The binder covers a broad surface of a glycosyltransferase-like family protein from Paenibacillaceae, made up of strands near the start of the chain and neighbouring helices and loops. It is an 88-residue minibinder. The structures are computed, and every statement about binding is a prediction drawn from them, not a measurement.

Target sequence: MELIPIEGASSMTAGYNEAMRRSDAKYKVYLHQDVFIIHSHFIYDMLSLFRNNANIGMLGVIGAKTIPASGIWWESGDEVGKVYDSHQGNMALFSASEISGCYETVQVIDGLLMATQYDLPWREDLFQDWHFYDASQCMEFAKAGYTVAVPKQEKPWCLHDSGITRTGLDFAVSRKLFCDTYVNSNIDNTIPT

Starting binder: RRRVEFFVRFSSSDLERRFYDPMVMAFREDDDDEDFVVFVFDGHVVEVKAEDAEEFIKLADKGVSQEEFIRRVRRILREDFGLEWFEE

Modelled complex:
Amino acid sequence: MELIPIEGASSMTAGYNEAMRRSDAKYKVYLHQDVFIIHSHFIYDMLSLFRNNANIGMLGVIGAKTIPASGIWWESGDEVGKVYDSHQGNMALFSASEISGCYETVQVIDGLLMATQYDLPWREDLFQDWHFYDASQCMEFAKAGYTVAVPKQEKPWCLHDSGITRTGLDFAVSRKLFCDTYVNSNIDNTIPT
Amino acid sequence: RRRVEFFVRFSSSDLERRFYDPMVMAFREDDDDEDFVVFVFDGHVVEVKAEDAEEFIKLADKGVSQEEFIRRVRRILREDFGLEWFEE
Repeated sequence: MELIPIEGASSMTAGYNEAMRRSDAKYKVYLHQDVFIIHSHFIYDMLSLFRNNANIGMLGVIGAKTIPASGIWWESGDEVGKVYDSHQGNMALFSASEISGCYETVQVIDGLLMATQYDLPWREDLFQDWHFYDASQCMEFAKAGYTVAVPKQEKPWCLHDSGITRTGLDFAVSRKLFCDTYVNSNIDNTIPT
Repeated sequence: RRRVEFFVRFSSSDLERRFYDPMVMAFREDDDDEDFVVFVFDGHVVEVKAEDAEEFIKLADKGVSQEEFIRRVRRILREDFGLEWFEE
């Protein structure tokens, strides 16, 4: 296992692209800060899923089967996966819908953990802050013909001590950019207005 | 591939930057089947045995505050693993 920390990144996408270029390893796990991988067989289970499923480009631990018009995955109503999270001030288990098979195909995963078996550029040309880099990468994998998935979790694989209080104007700007780039692009624009 | 080795790397000297500093783990075909958990905490990557990580899970199940969770994790890392990057 190779650990590639990036200090002083200008954005999440820029930092992840730099880290991606530093290693030719096939499998990469992109981590947000204050993430605990508490599943002792994480490496084995992740690699087993990738080895058995060449079409899966990316795995996450929590996400949504469909991305809503807002672009905000936790507003979809069809979330899957598990995580312990302290976002609301206290550590609590967030457990979405159970997964009956080995994994569930999703449109979006949360950026706390994003595991890949193929290298695709992160959109540092568009997402130049700390938001929507994750949803953007999910869309880029889908555009390249890969699936994005969330594995079945008997117990949560991750703890995230987020304590995030940094959603505001930057979040709203990135959300609008994401929706304009990916969500609204599903609209047929052959009718001039 | 050393399971008992701690990678105590200071990824940032700036506290604000530590919350945003990216971390990537890269794996090869022969990197599997180990009884460790890995976590990123306070801008550092820590690898511990699964049995030692159960304390973090117990804290999460109790629903402790974020501040209490950080304080107890720092204490465990210092006392049980000898890691000290967060002196007051």

Substitutions are always in the binder. Each variant is made from, and compared with, the parent, meaning the best design so far.

What happens with F27E+D61F, in the binder's first strand and first helix?

Result: Predicted affinity is lower. In the parent, F27 rests against target M1, Y27, V29, I43 and M46, and D61 hydrogen-bonds to target Y84. The variant cannot be placed reliably, so its contacts are unknown. A charge in a greasy pocket and the loss of a polar partner are both plausible costs.

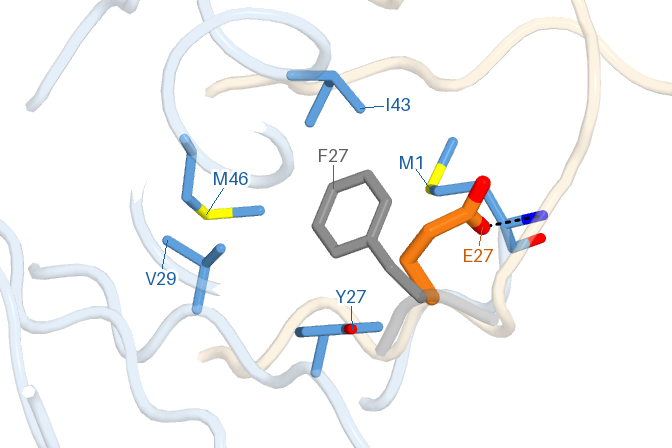
F27E with target M1, Y27, V29, I43 and M46, with the old side chain gray, the new one orange and target residues blue. Only one of the repeated predictions is pictured each time, with dashes for its possible hydrogen bonds; a bond that most other predictions lack is treated as absent in the text.

How does S12N+E16Q, a pair of loop substitutions, fare?

Result: Predicted affinity is essentially unchanged. Neither position holds a lasting contact with the target before or after, which may be why both tolerate an amide. The starting design remains the parent.

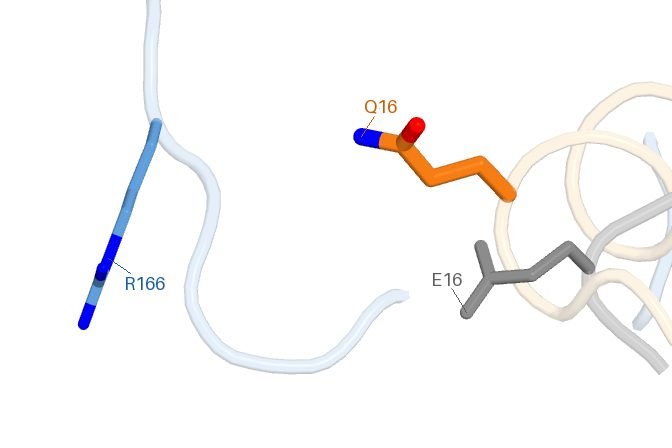
E16Q with target R166.

What does V37I+E47D do?

Result: The variant is about as likely to bind as the parent, by the model. Binder V37, in a loop, touches target I37, I38 and S40, while isoleucine keeps only I38. In the third strand, the shorter aspartate gives up a faint contact with target M1. Two backbone hydrogen bonds from the second strand disappear and contacts form elsewhere, perhaps in compensation. Neither substitution is kept.

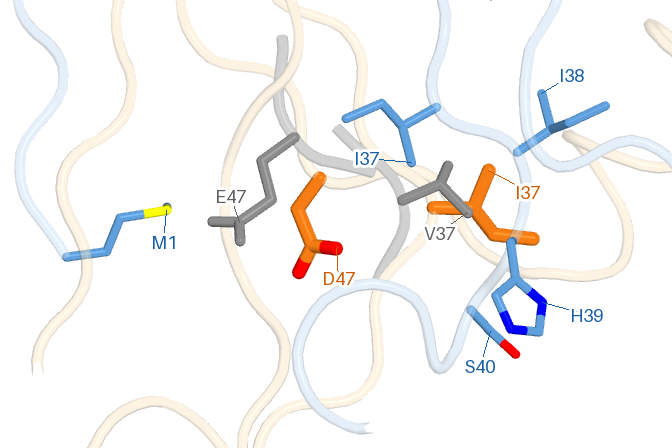
V37I+E47D with target M1, I37, I38 and S40.

What comes of R18V+V37Y, both in loops?

Result: Predicted affinity holds about level. Position 18 loses its backbone hydrogen bond to target Q33. The tyrosine lies against target I38, H39 and S40, trading I37 for H39, so there appears to be room for a ring here. The parent stays.

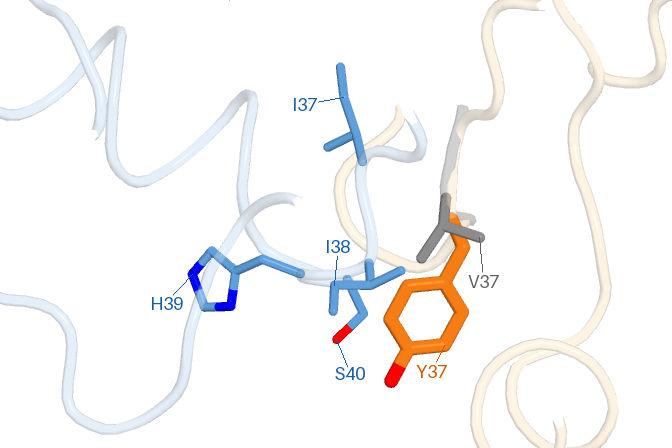
V37Y with target I37, I38, H39 and S40.

How does S11L+V40I compare?

Result: The model finds it about equally likely to bind. Leucine gives loop position 11 a new contact with target P5. In the second strand, I40 does what valine did, touching target L31 and pairing its backbone with D34 and V35. The neighbouring binder D42 loses its hydrogen bond to target D34. The pair is not carried forward.

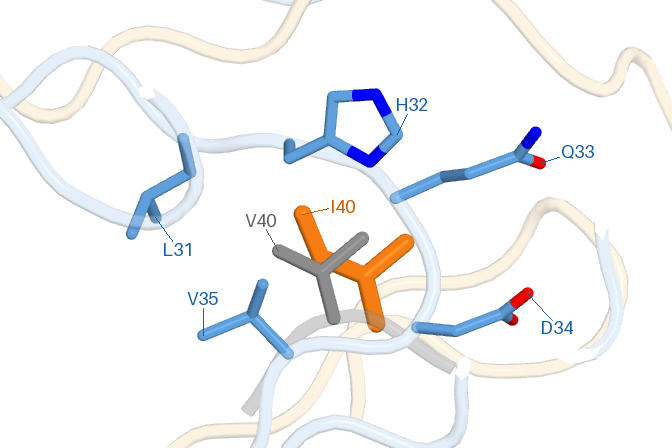
V40I with target L31, D34 and V35.

What is the effect of M25L+I70R, in the first strand and second helix?

Result: Predicted affinity is higher, and this variant becomes the parent. Like methionine, L25 touches target M1 and L31 and pairs its backbone with V29, though in this model it misses L3. Binder I70 merely lay against target D161, whereas arginine forms salt bridges with both D161 and D34. Matching that acidic patch is the likelier source of the gain, but the two substitutions are not separated.

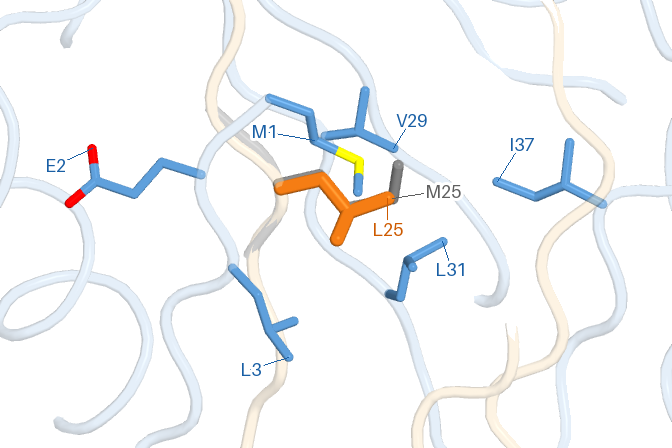
M25L with target M1, L3, V29 and L31.

What follows from F39V+Q66N, in the second strand and second helix?

Result: This variant is more likely to bind, by the model, and is the new parent. V39 still touches target F36 without a ring of its own. The shorter N66 gives up glutamine's contacts with target D161 and G163, keeps the backbone bond to G89, and adds hydrogen bonds to the backbone of S86 and N90. Its amide may fit this loop more closely, and valine's preference for strands could also help.

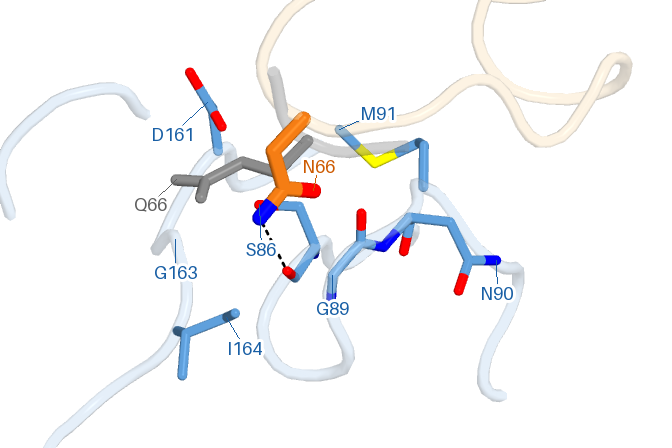
Q66N with target S86, G89, N90, D161 and G163.

How does the design respond to I57D+R70D, one in each helix?

Result: Predicted affinity is much lower, and the parent stays. D57 remains against target I38, as isoleucine was, and gains a salt bridge with K155. D70 replaces the salt bridge to target D161 with two negative charges close together. Repulsion is a likely cause, though an acid beside hydrophobic I38 may contribute.

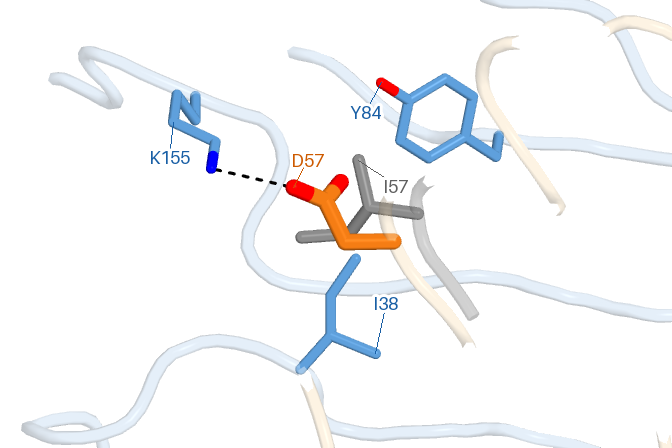
I57D with target I38, Y84 and K155.

What does A26M+R70K bring?

Result: By the model, the variant is far less likely to bind, and it is set aside. Lysine preserves the salt bridge to target D161. In the first strand, A26 only paired its backbone with target E2, while methionine also presses against E2, I4, S23, A25 and K28. Those extra contacts may reflect crowding, although lysine could also be an imperfect stand-in for arginine.

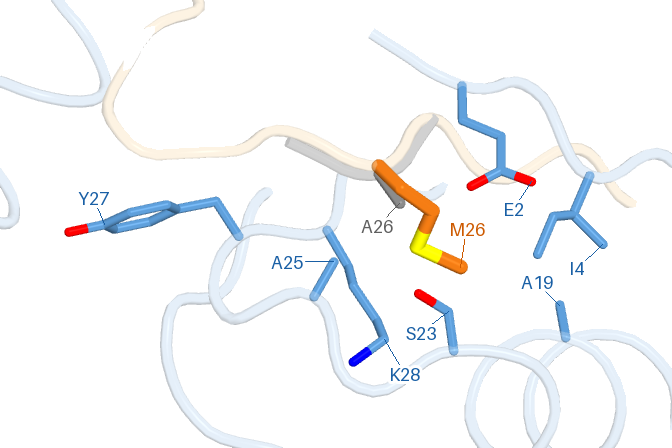
A26M with target E2, I4, S23, A25 and K28.

What happens when F27W+V73F enlarges two side chains?

Result: Predicted affinity is far lower, so neither is kept. In the parent, F27 sits among target M1, V29, I43 and M46, and V73, in the second helix, touches target F36. No trustworthy arrangement of the complex emerges for the variant. Either larger ring may overfill its space.

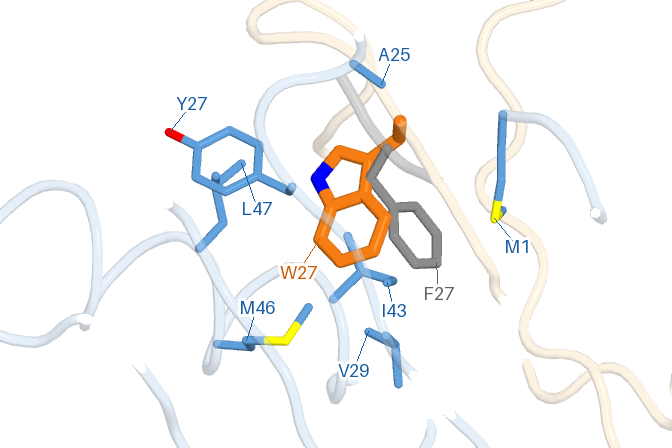
F27W with target M1, V29, I43 and M46.

And F41Y+G63S, which adds two hydroxyl groups?

Result: The variant is less likely to bind, by the model, and the parent stands. In the second strand, Y41 keeps phenylalanine's contact with target F36, reaches D34 and hydrogen-bonds to D161. S63 bonds to the backbone of target M91, which the loop glycine only grazed. Elsewhere, contacts with target W130 and L3 are lost. The new bonds do not explain the decline, though burying hydroxyls or losing glycine's flexibility might.

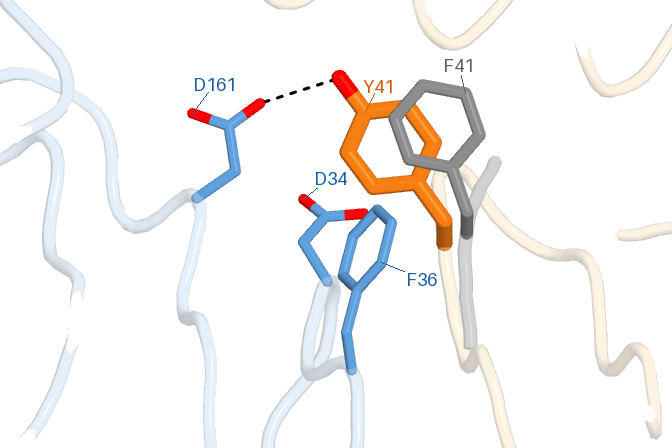
F41Y with target D34, F36 and D161.

Where does P22Y+F69I leave the design?

Result: Predicted affinity is sharply lower, and the variant is dropped. The parent's P22, just before the first strand, nestles among target I6, A9, M12, G15 and Y16. Its F69, in the second helix, meets target F36, M91, L159 and D161. The variant's position on the target is too uncertain to read. Tyrosine may be too bulky for the proline's niche, and isoleucine may not span the ring's patch.

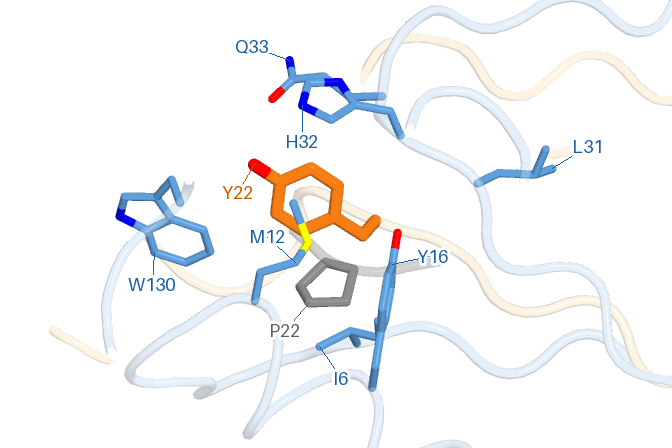
P22Y with target I6, M12, Y16 and W130.

What about F6M+V37Y, in two loops?

Result: Predicted affinity is higher, and both substitutions pass into the new parent. M6 loses phenylalanine's contacts with target M1 and L3, while Y37 touches target I38 and S40, just as valine did. Elsewhere, binder F36 gains contacts with target I37 and F42, so the benefit may come from the loop settling differently. V37Y made no clear difference alongside R18V on an earlier parent, so tyrosine alone cannot be credited.

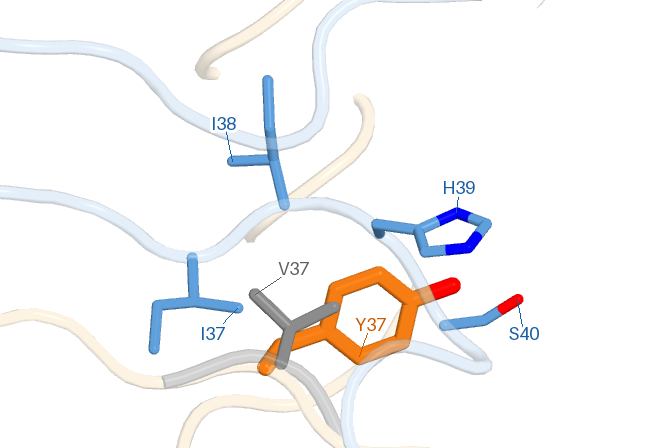
V37Y with target I37, I38, H39 and S40.

What does shortening two side chains with R9S+M23A do?

Result: Predicted affinity is about the same, and the parent is retained. Loop position 9 has no stable target contact with either residue. In the first strand, A23 loses methionine's contacts with target L3 and P5 but keeps the backbone pairing with L31, which suggests that the backbone matters more here.

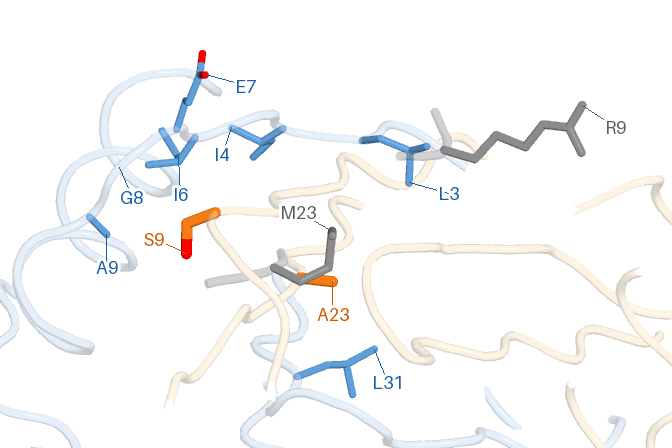
M23A+R9S with target L3, I4, I6 and L31.

How does F7Q+Y37W turn out?

Result: The model rates it about as likely to bind, so the parent is unchanged. Q7 gives up the loop phenylalanine's contact with target L3, and W37 lies on target I38 and S40 as tyrosine did. Both positions appear tolerant.

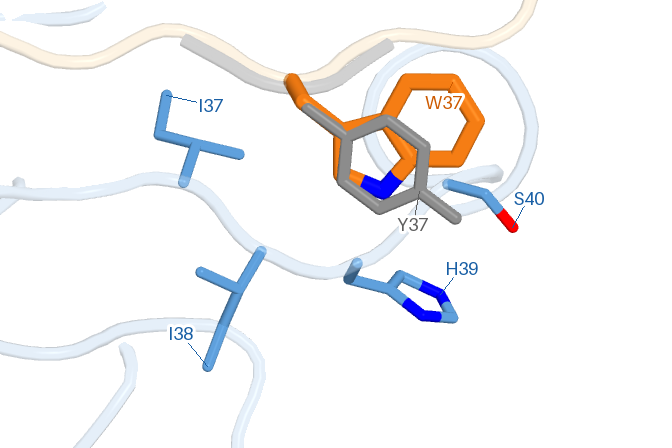
Y37W with target I37, I38, H39 and S40.

What is the outcome of R3I+A26L?

Result: Predicted affinity is lower, and neither is adopted. Loop position 3 makes no lasting target contact either way. L26 keeps its backbone bond to target E2 and presses on E2, I4, S23, A25 and K28, as methionine did. Binder E29 loses its hydrogen bond to target Y27 and its salt bridge with R51. Both larger residues tried at position 26 accompany a decline, which suggests that bulk disturbs the strand's fit.

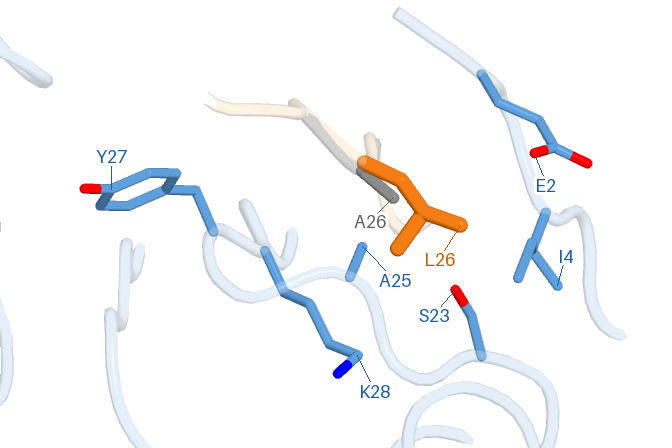
A26L with target E2, I4, S23, A25 and K28.

How does F10I+R70M perform?

Result: It is less likely to bind, by the model, and the parent stays. The loop residue F10 touched target P5 and E7, whereas isoleucine only brushes E7. M70 still lies against target D161 but cannot form a salt bridge. Either loss could account for the decline.

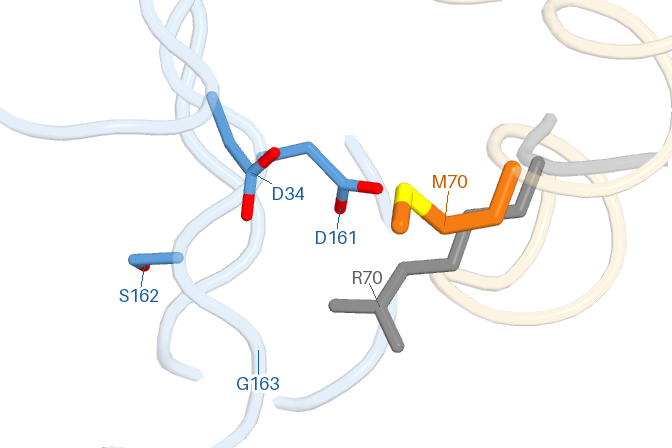
R70M with target D34, D161, S162 and G163.

The best design overall carries F6M+M25L+V37Y+F39V+Q66N+I70R. Its predicted affinity is much higher than that of the starting binder, and its interface is modelled with confidence.

Final binder: RRRVEMFVRFSSSDLERRFYDPMVLAFREDDDDEDFYVVVFDGHVVEVKAEDAEEFIKLADKGVSNEEFRRRVRRILREDFGLEWFEE

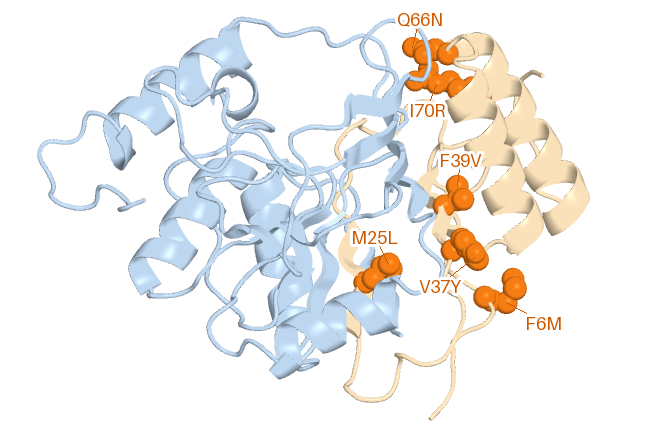
The whole final complex, with the target pale blue, the binder pale orange and side chains that differ from the start as orange spheres.

The predictions favor a binder that pairs its backbone with the target's, through positions 22 to 27 along target E2 to I6 and Y27 to L31, and through positions 38 and 40 along target D34 to I37. They favor compact proline at binder position 22, alanine at 26, and hydrophobic residues at 24 and 25. Phenylalanine suits binder position 27, against target V29, I43 and M46, and positions 41 and 69, which join V39, F56 and V73 around target F36.

Among polar contacts, the favored design sets binder R70 against target D161, with lysine unproven as a replacement, and binder N66 against the backbone of the target's S86 to N90 loop. It also keeps binder E29 on target R51 and binder D61 on target Y84. Binder position 37 accepts varied hydrophobic and aromatic side chains.

Because the substitutions come in pairs, the cautions are inferences. The predictions argue against bulk at binder positions 22 and 26, an acid or a larger ring at 27, and a negative charge facing target D161. Extra contacts or hydrogen bonds do not by themselves raise predicted affinity.